Biochemist: Our starting design is a nanobody against the toxin RelG. How does it sit?

The target sequence is: MKYSLKISKKTNKTLSKIDKPTRNILLKWLYNNVHNSDNPRLHGKALQGELSNLWRYRVGKYRIIVEIQDDELVVLAIDVGIRGSIYKRK

The starting nanobody is: QVQLVESGGGMVQPGGSLRLSCAASGFTYSILAFSWVRRAPGKGPEWVSTIGTESGRTNYADSVKGRFTISRDNAKNTLYLQMNSLKPEDTALYYCAALTARSESRHWGQGTQVTVSS

Structural biologist: Every structure and binding outcome here comes from computation, not experiment. Numbering is sequential along each chain, without an antibody scheme.

In CDR1, Leu32 rests on target Ile65 and Ile78, and Ser35 hydrogen-bonds to target Gln48. Framework Trp47 covers target Leu51. In CDR2, Ser55 hydrogen-bonds to target Glu67, and Arg57 pairs with target Asp71. In CDR3, Glu104 forms a salt bridge with target Arg56, while the Ala101 backbone hydrogen-bonds to target Arg63.

Biochemist: Each step makes one substitution in the working design, the best nanobody so far. What does glutamate 54 to leucine do?

Structural biologist: It ranks about the same, so glutamate stays. This CDR2 position trades a hydrogen bond to target Ser8 for packing against target Ile78, and the two may be worth roughly as much.

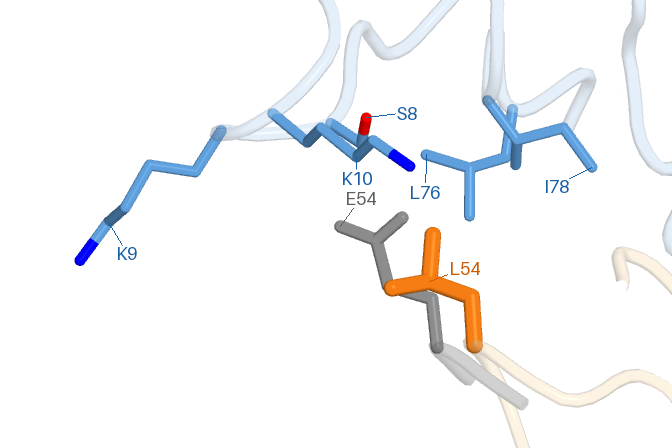
Glutamate 54 to leucine, with the old side chain gray, the new one orange, and target residues including Ser8 and Ile78 blue. Each close-up shows one of several predicted models, with close polar atoms joined by dashes; the text follows the consensus of the predictions, so the two can differ.

Biochemist: And arginine 106 to phenylalanine, in CDR3?

Structural biologist: That is a large predicted gain, and it becomes the working design. Arginine lies against target Gln48, whereas phenylalanine also reaches target Leu47 and Leu54. An aromatic ring probably suits those leucines better than a charged group does. Binder Arg102 also gains a backbone hydrogen bond to target Asp79, and binder Glu104 settles against target Arg63.

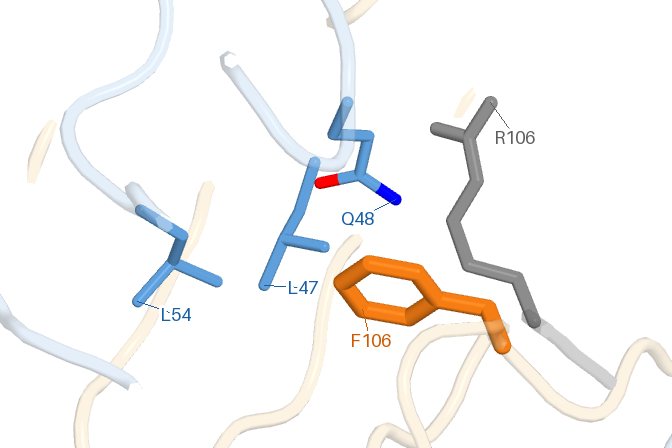
Arginine 106 to phenylalanine, beside target Leu47, Gln48 and Leu54.

Biochemist: What about arginine 102 to aspartate, in the same loop?

Structural biologist: Predicted binding is weaker, so arginine stays. The backbone hydrogen bond to target Asp79 disappears, and aspartate finds no lasting partner. Repulsion between the two carboxylates could be responsible.

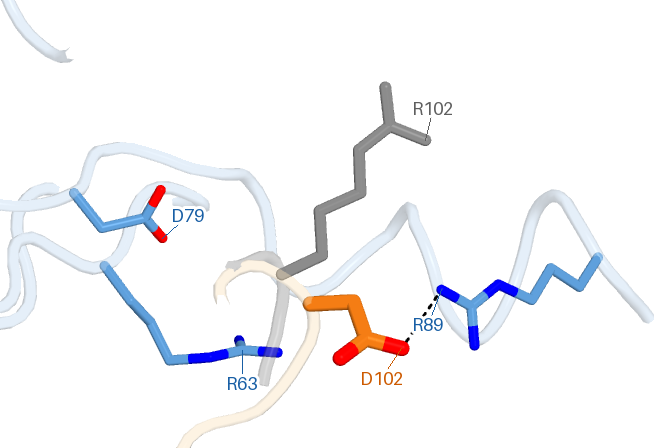
Arginine 102 to aspartate, with target Arg63, Asp79 and Arg89.

Biochemist: How does leucine 99 to phenylalanine fare?

Structural biologist: It ranks worse and is dropped. This CDR3 leucine touches target Leu47, and the ring adds target Gln48 and Leu54. But the pose shifts: although binder Glu54 gains target Ile78, binder Ala33, Ser35 and Trp47 lose their contacts with target Leu54, Gln48 and Ser52, respectively. Fitting the ring seems to cost more than it brings.

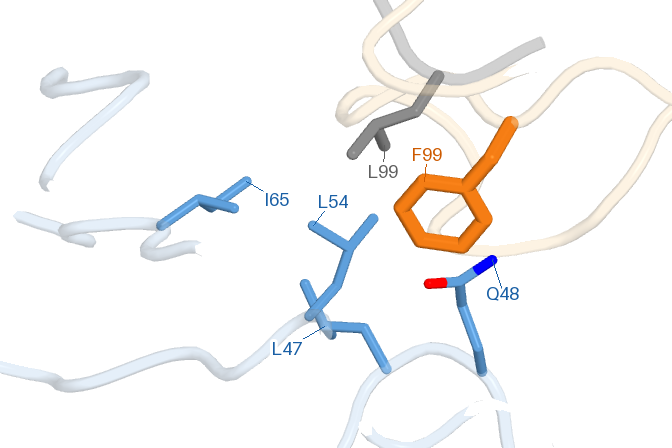
Leucine 99 to phenylalanine, among target Leu47, Gln48, Leu54 and Ile65.

Biochemist: What happens with phenylalanine 106 to leucine?

Structural biologist: Computed binding goes down sharply, so phenylalanine remains. Leucine keeps target Gln48 but loses target Leu47 and Leu54. Other contacts go too, including binder Leu32 with target Ile78. Hydrophobicity alone appears insufficient here; the ring's size and shape probably matter.

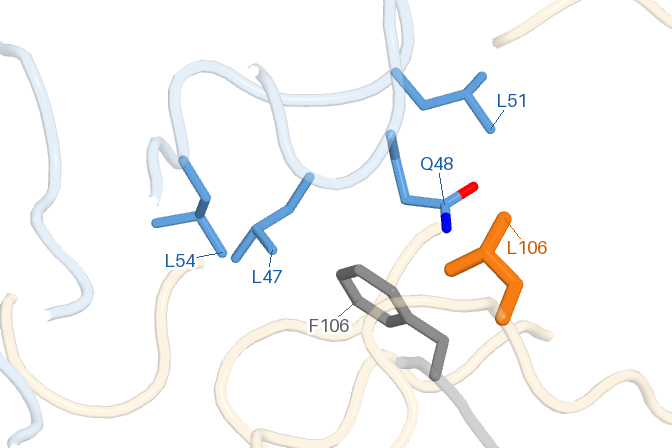
Phenylalanine 106 to leucine, with target Leu47, Gln48, Leu51 and Leu54.

Biochemist: And glycine 52 to tyrosine, in CDR2?

Structural biologist: The result is a better predicted binder and the new working design. Glycine only grazes target Glu67. Tyrosine lies against target Ser52, Leu54 and Glu67 and hydrogen-bonds to the backbone of target Asn53, plausibly filling unused space on a partly polar surface.

The pose shifts as well. Binder Ser35 leaves target Gln48 and, along with binder Thr50, hydrogen-bonds to the backbone of target Leu51. Binder Glu54 gains target Ile78, while binder Leu32 and Ala33 lose target Asp79 and Leu54, respectively.

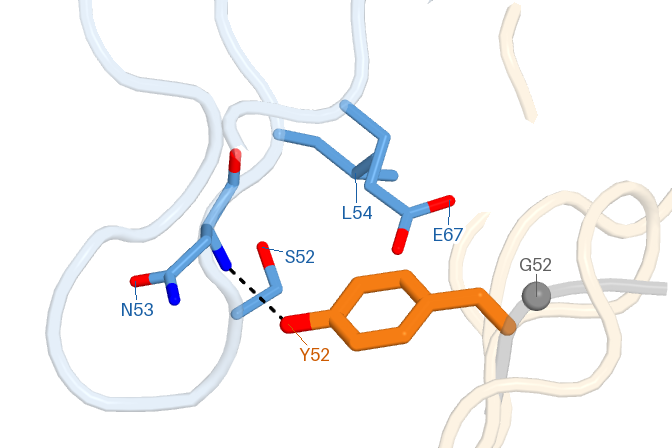
Glycine 52 to tyrosine, beside target Ser52, Asn53, Leu54 and Glu67.

Biochemist: What does tyrosine 29 to valine do in CDR1?

Structural biologist: Predicted binding is essentially unchanged, and tyrosine stays. Its ring rests on target Tyr87, which valine scarcely reaches, and binder Glu54 loses its packing with target Lys10. Neither contact seems decisive.

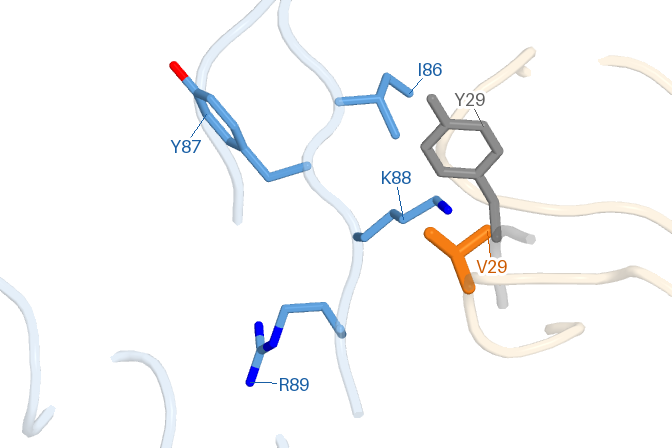
Tyrosine 29 to valine, near target Ile86, Tyr87, Lys88 and Arg89.

Biochemist: And next door, serine 30 to isoleucine?

Structural biologist: That is a predicted loss, so serine is kept. Serine only brushes target Lys10 and Arg89. Isoleucine leans on that arginine and makes a backbone-to-backbone hydrogen bond with target Tyr87. However, binder Ala101 loses its bond to target Arg63, which may outweigh those additions.

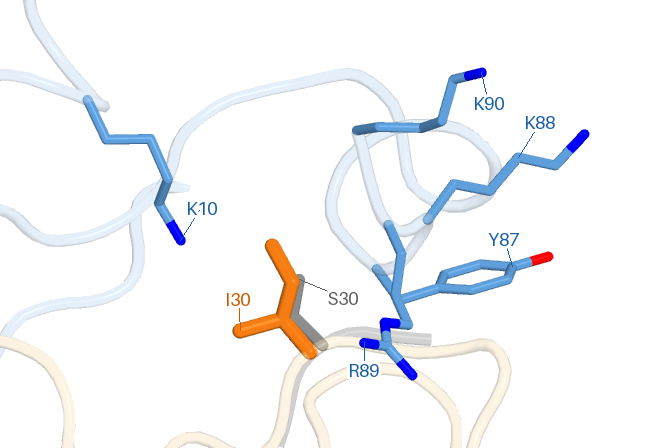
Serine 30 to isoleucine, with target residues including Lys10, Tyr87 and Arg89.

Biochemist: How about glutamate 104 to aspartate?

Structural biologist: It makes a poorer predicted binder and is set aside. Glutamate touches target Leu47 and forms salt bridges with target Arg56 and Arg63. Aspartate holds none of these, and the binder's Ala101 bond also goes. The charge is the same, so being one carbon shorter is the likely problem.

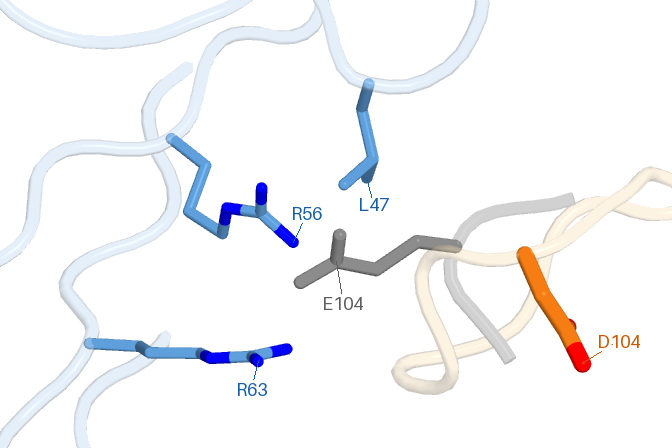
Glutamate 104 to aspartate, with target Leu47, Arg56 and Arg63.

Biochemist: What about phenylalanine 27 to serine, in CDR1?

Structural biologist: Computed binding goes up, and serine joins the working design. Neither residue makes a persistent contact with the target, so the contacts don't explain this result.

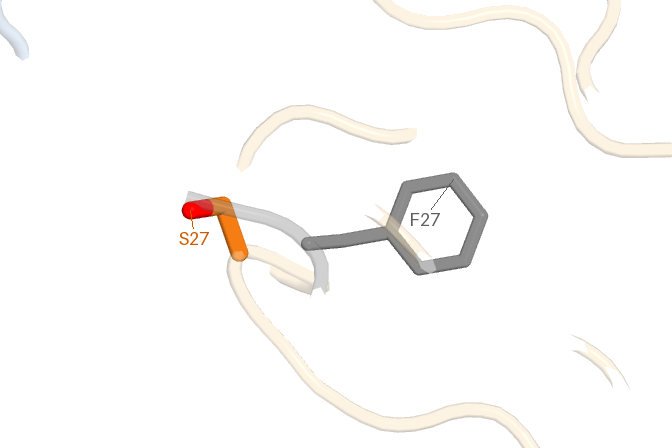
Phenylalanine 27 to serine, with no target residue close enough to be drawn.

Biochemist: On this working design, what does arginine 102 to aspartate do?

Structural biologist: This time it ranks about level, and arginine stays. Both residues rest on target Tyr87, and binder Tyr29 gains hydrogen bonds to the backbone of target Tyr87 and Lys88. Position 102 no longer has a bond to target Asp79 to lose, which may be why the substitution is now tolerated.

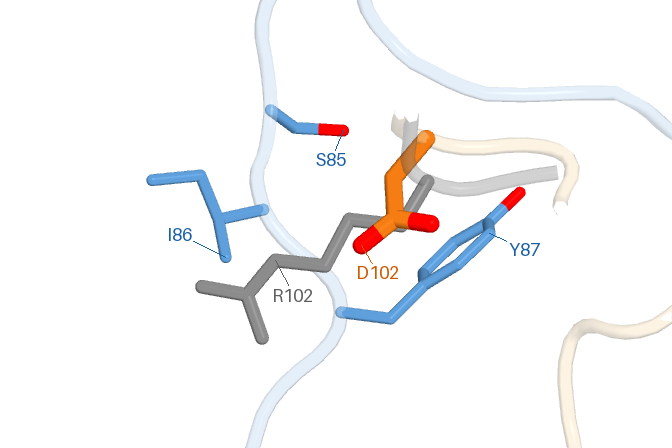
Arginine 102 to aspartate, near target Ser85, Ile86 and Tyr87.

Biochemist: And serine 55 to leucine, in CDR2?

Structural biologist: Predicted binding is much weaker, so serine remains. Leucine reaches target Leu76 but gives up the hydrogen bond to target Glu67, and binder Tyr52 comes away from target Ser52. A small hydroxyl probably suits that carboxylate far better than a bulky hydrocarbon.

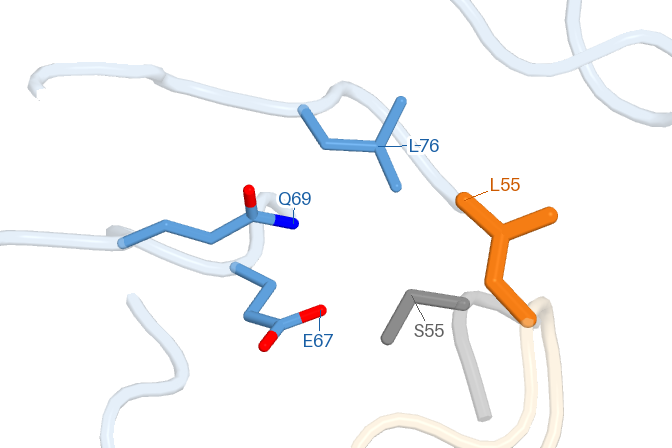
Serine 55 to leucine, beside target Glu67, Gln69 and Leu76.

Biochemist: What comes of serine 35 to arginine?

Structural biologist: The variant ranks worse and is not kept. Serine hydrogen-bonds to the backbone of target Leu51, while arginine hardly meets that residue. Binder Val37, Trp47 and Thr50 lose their hold on it too, suggesting that the long, charged side chain disrupts a close fit.

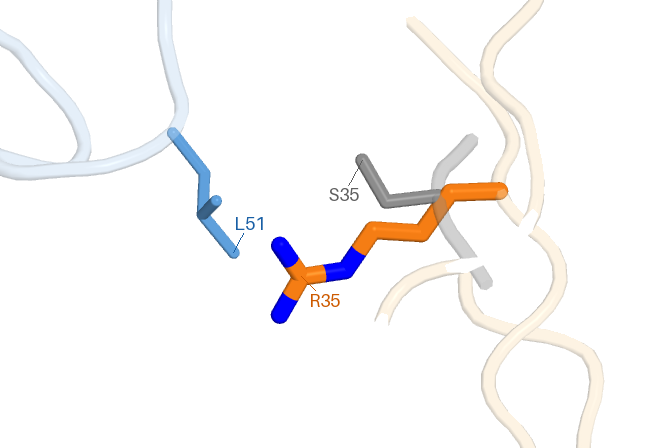
Serine 35 to arginine, with target Leu51.

Biochemist: And glutamate 104 to lysine?

Structural biologist: A large predicted loss follows, so glutamate stays. The salt bridges to target Arg56 and Arg63 vanish, along with the packing on target Leu47 and the binder's Ala101 bond. Lysine merely skims target Gln48, and the two arginines presumably repel it.

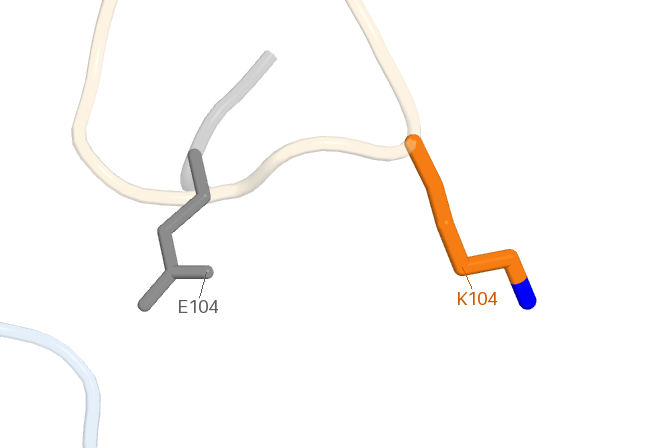
Glutamate 104 to lysine, with the old binder laid onto the new pose and no target residue close enough to be drawn.

Biochemist: How does leucine 99 to phenylalanine fare in the present design?

Structural biologist: Computed binding holds about steady, and leucine is retained. It now touches target Leu47, Gln48 and Leu54, just as phenylalanine does, so the ring appears to have nothing to add.

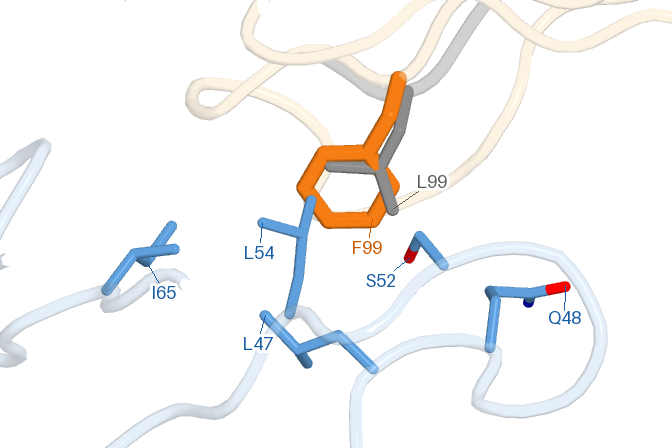
Leucine 99 to phenylalanine, among target residues including Leu47, Gln48 and Leu54.

Biochemist: What about arginine 57 to histidine, in CDR2?

Structural biologist: It is a poorer predicted binder, so arginine stays. Arginine forms salt bridges with target Glu67 and Asp71 and lies along target Gln69. Histidine, shorter and mostly neutral, only grazes that glutamate and probably lacks both the reach and the charge. Binder Tyr29 picks up target Lys90, but the binder's Ala101 bond is lost.

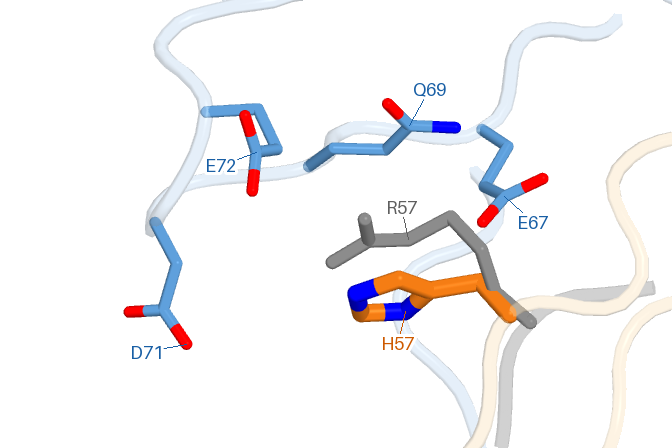
Arginine 57 to histidine, with target Glu67, Gln69, Asp71 and Glu72.

Biochemist: And glutamate 104 to threonine?

Structural biologist: Predicted binding is weaker, and glutamate is kept. Threonine gives up both salt bridges and finds no stable contact. Binder Val37 also loses target Leu51, and binder Ala101 loses target Arg63. Together with aspartate and lysine, this suggests that the position needs both length and negative charge.

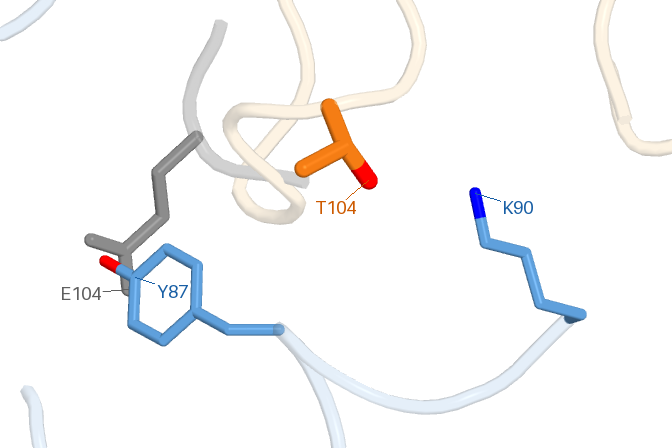
Glutamate 104 to threonine, with the old binder laid onto the new pose and target Tyr87 and Lys90 drawn.

Biochemist: Which design ranks best overall?

Structural biologist: The one combining arginine 106 to phenylalanine, glycine 52 to tyrosine and phenylalanine 27 to serine. It ranks far better than the start, and its interface is predicted with confidence.

Its sequence is: QVQLVESGGGMVQPGGSLRLSCAASGSTYSILAFSWVRRAPGKGPEWVSTIYTESGRTNYADSVKGRFTISRDNAKNTLYLQMNSLKPEDTALYYCAALTARSESFHWGQGTQVTVSS

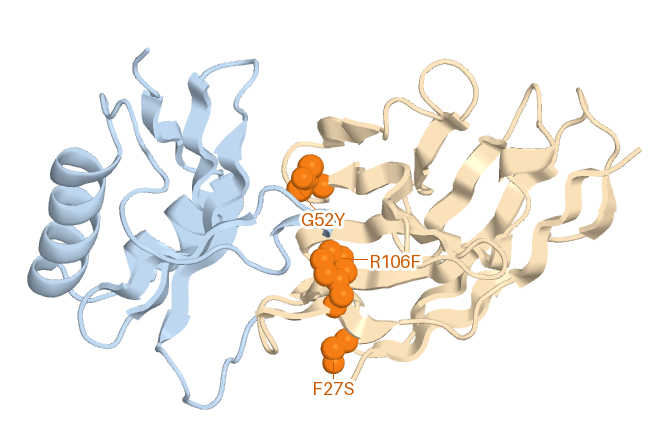
The whole final complex, with the target pale blue, the binder pale orange and the side chains that differ from the start as orange spheres.

Biochemist: So what does RelG want from a binder?

Structural biologist: The predictions favor a hydrophobic center flanked by matched charges. Binder Leu99 covers target Leu47 and Leu54, while binder Val37, Trp47, Phe106 and Trp108 gather around target Leu51. Aromatic rings are preferred at binder positions 106 and 52, but a ring brings no benefit at 99. On one flank, binder Glu104 reaches target Arg56 and Arg63; on the other, binder Arg57 meets target Glu67 and Asp71. Small hydrogen-bonding serines suit binder positions 35 and 55, and serine is favored at 27 for unclear reasons.

In the binder, the predictions argue most strongly against lysine at 104 and leucine at 55 or 106. They also disfavor shorter side chains at 57 or 104 and added bulk at 30 or 35. The backbone bond from binder Ala101 to target Arg63 looks worth preserving, since every variant that loses it ranks worse.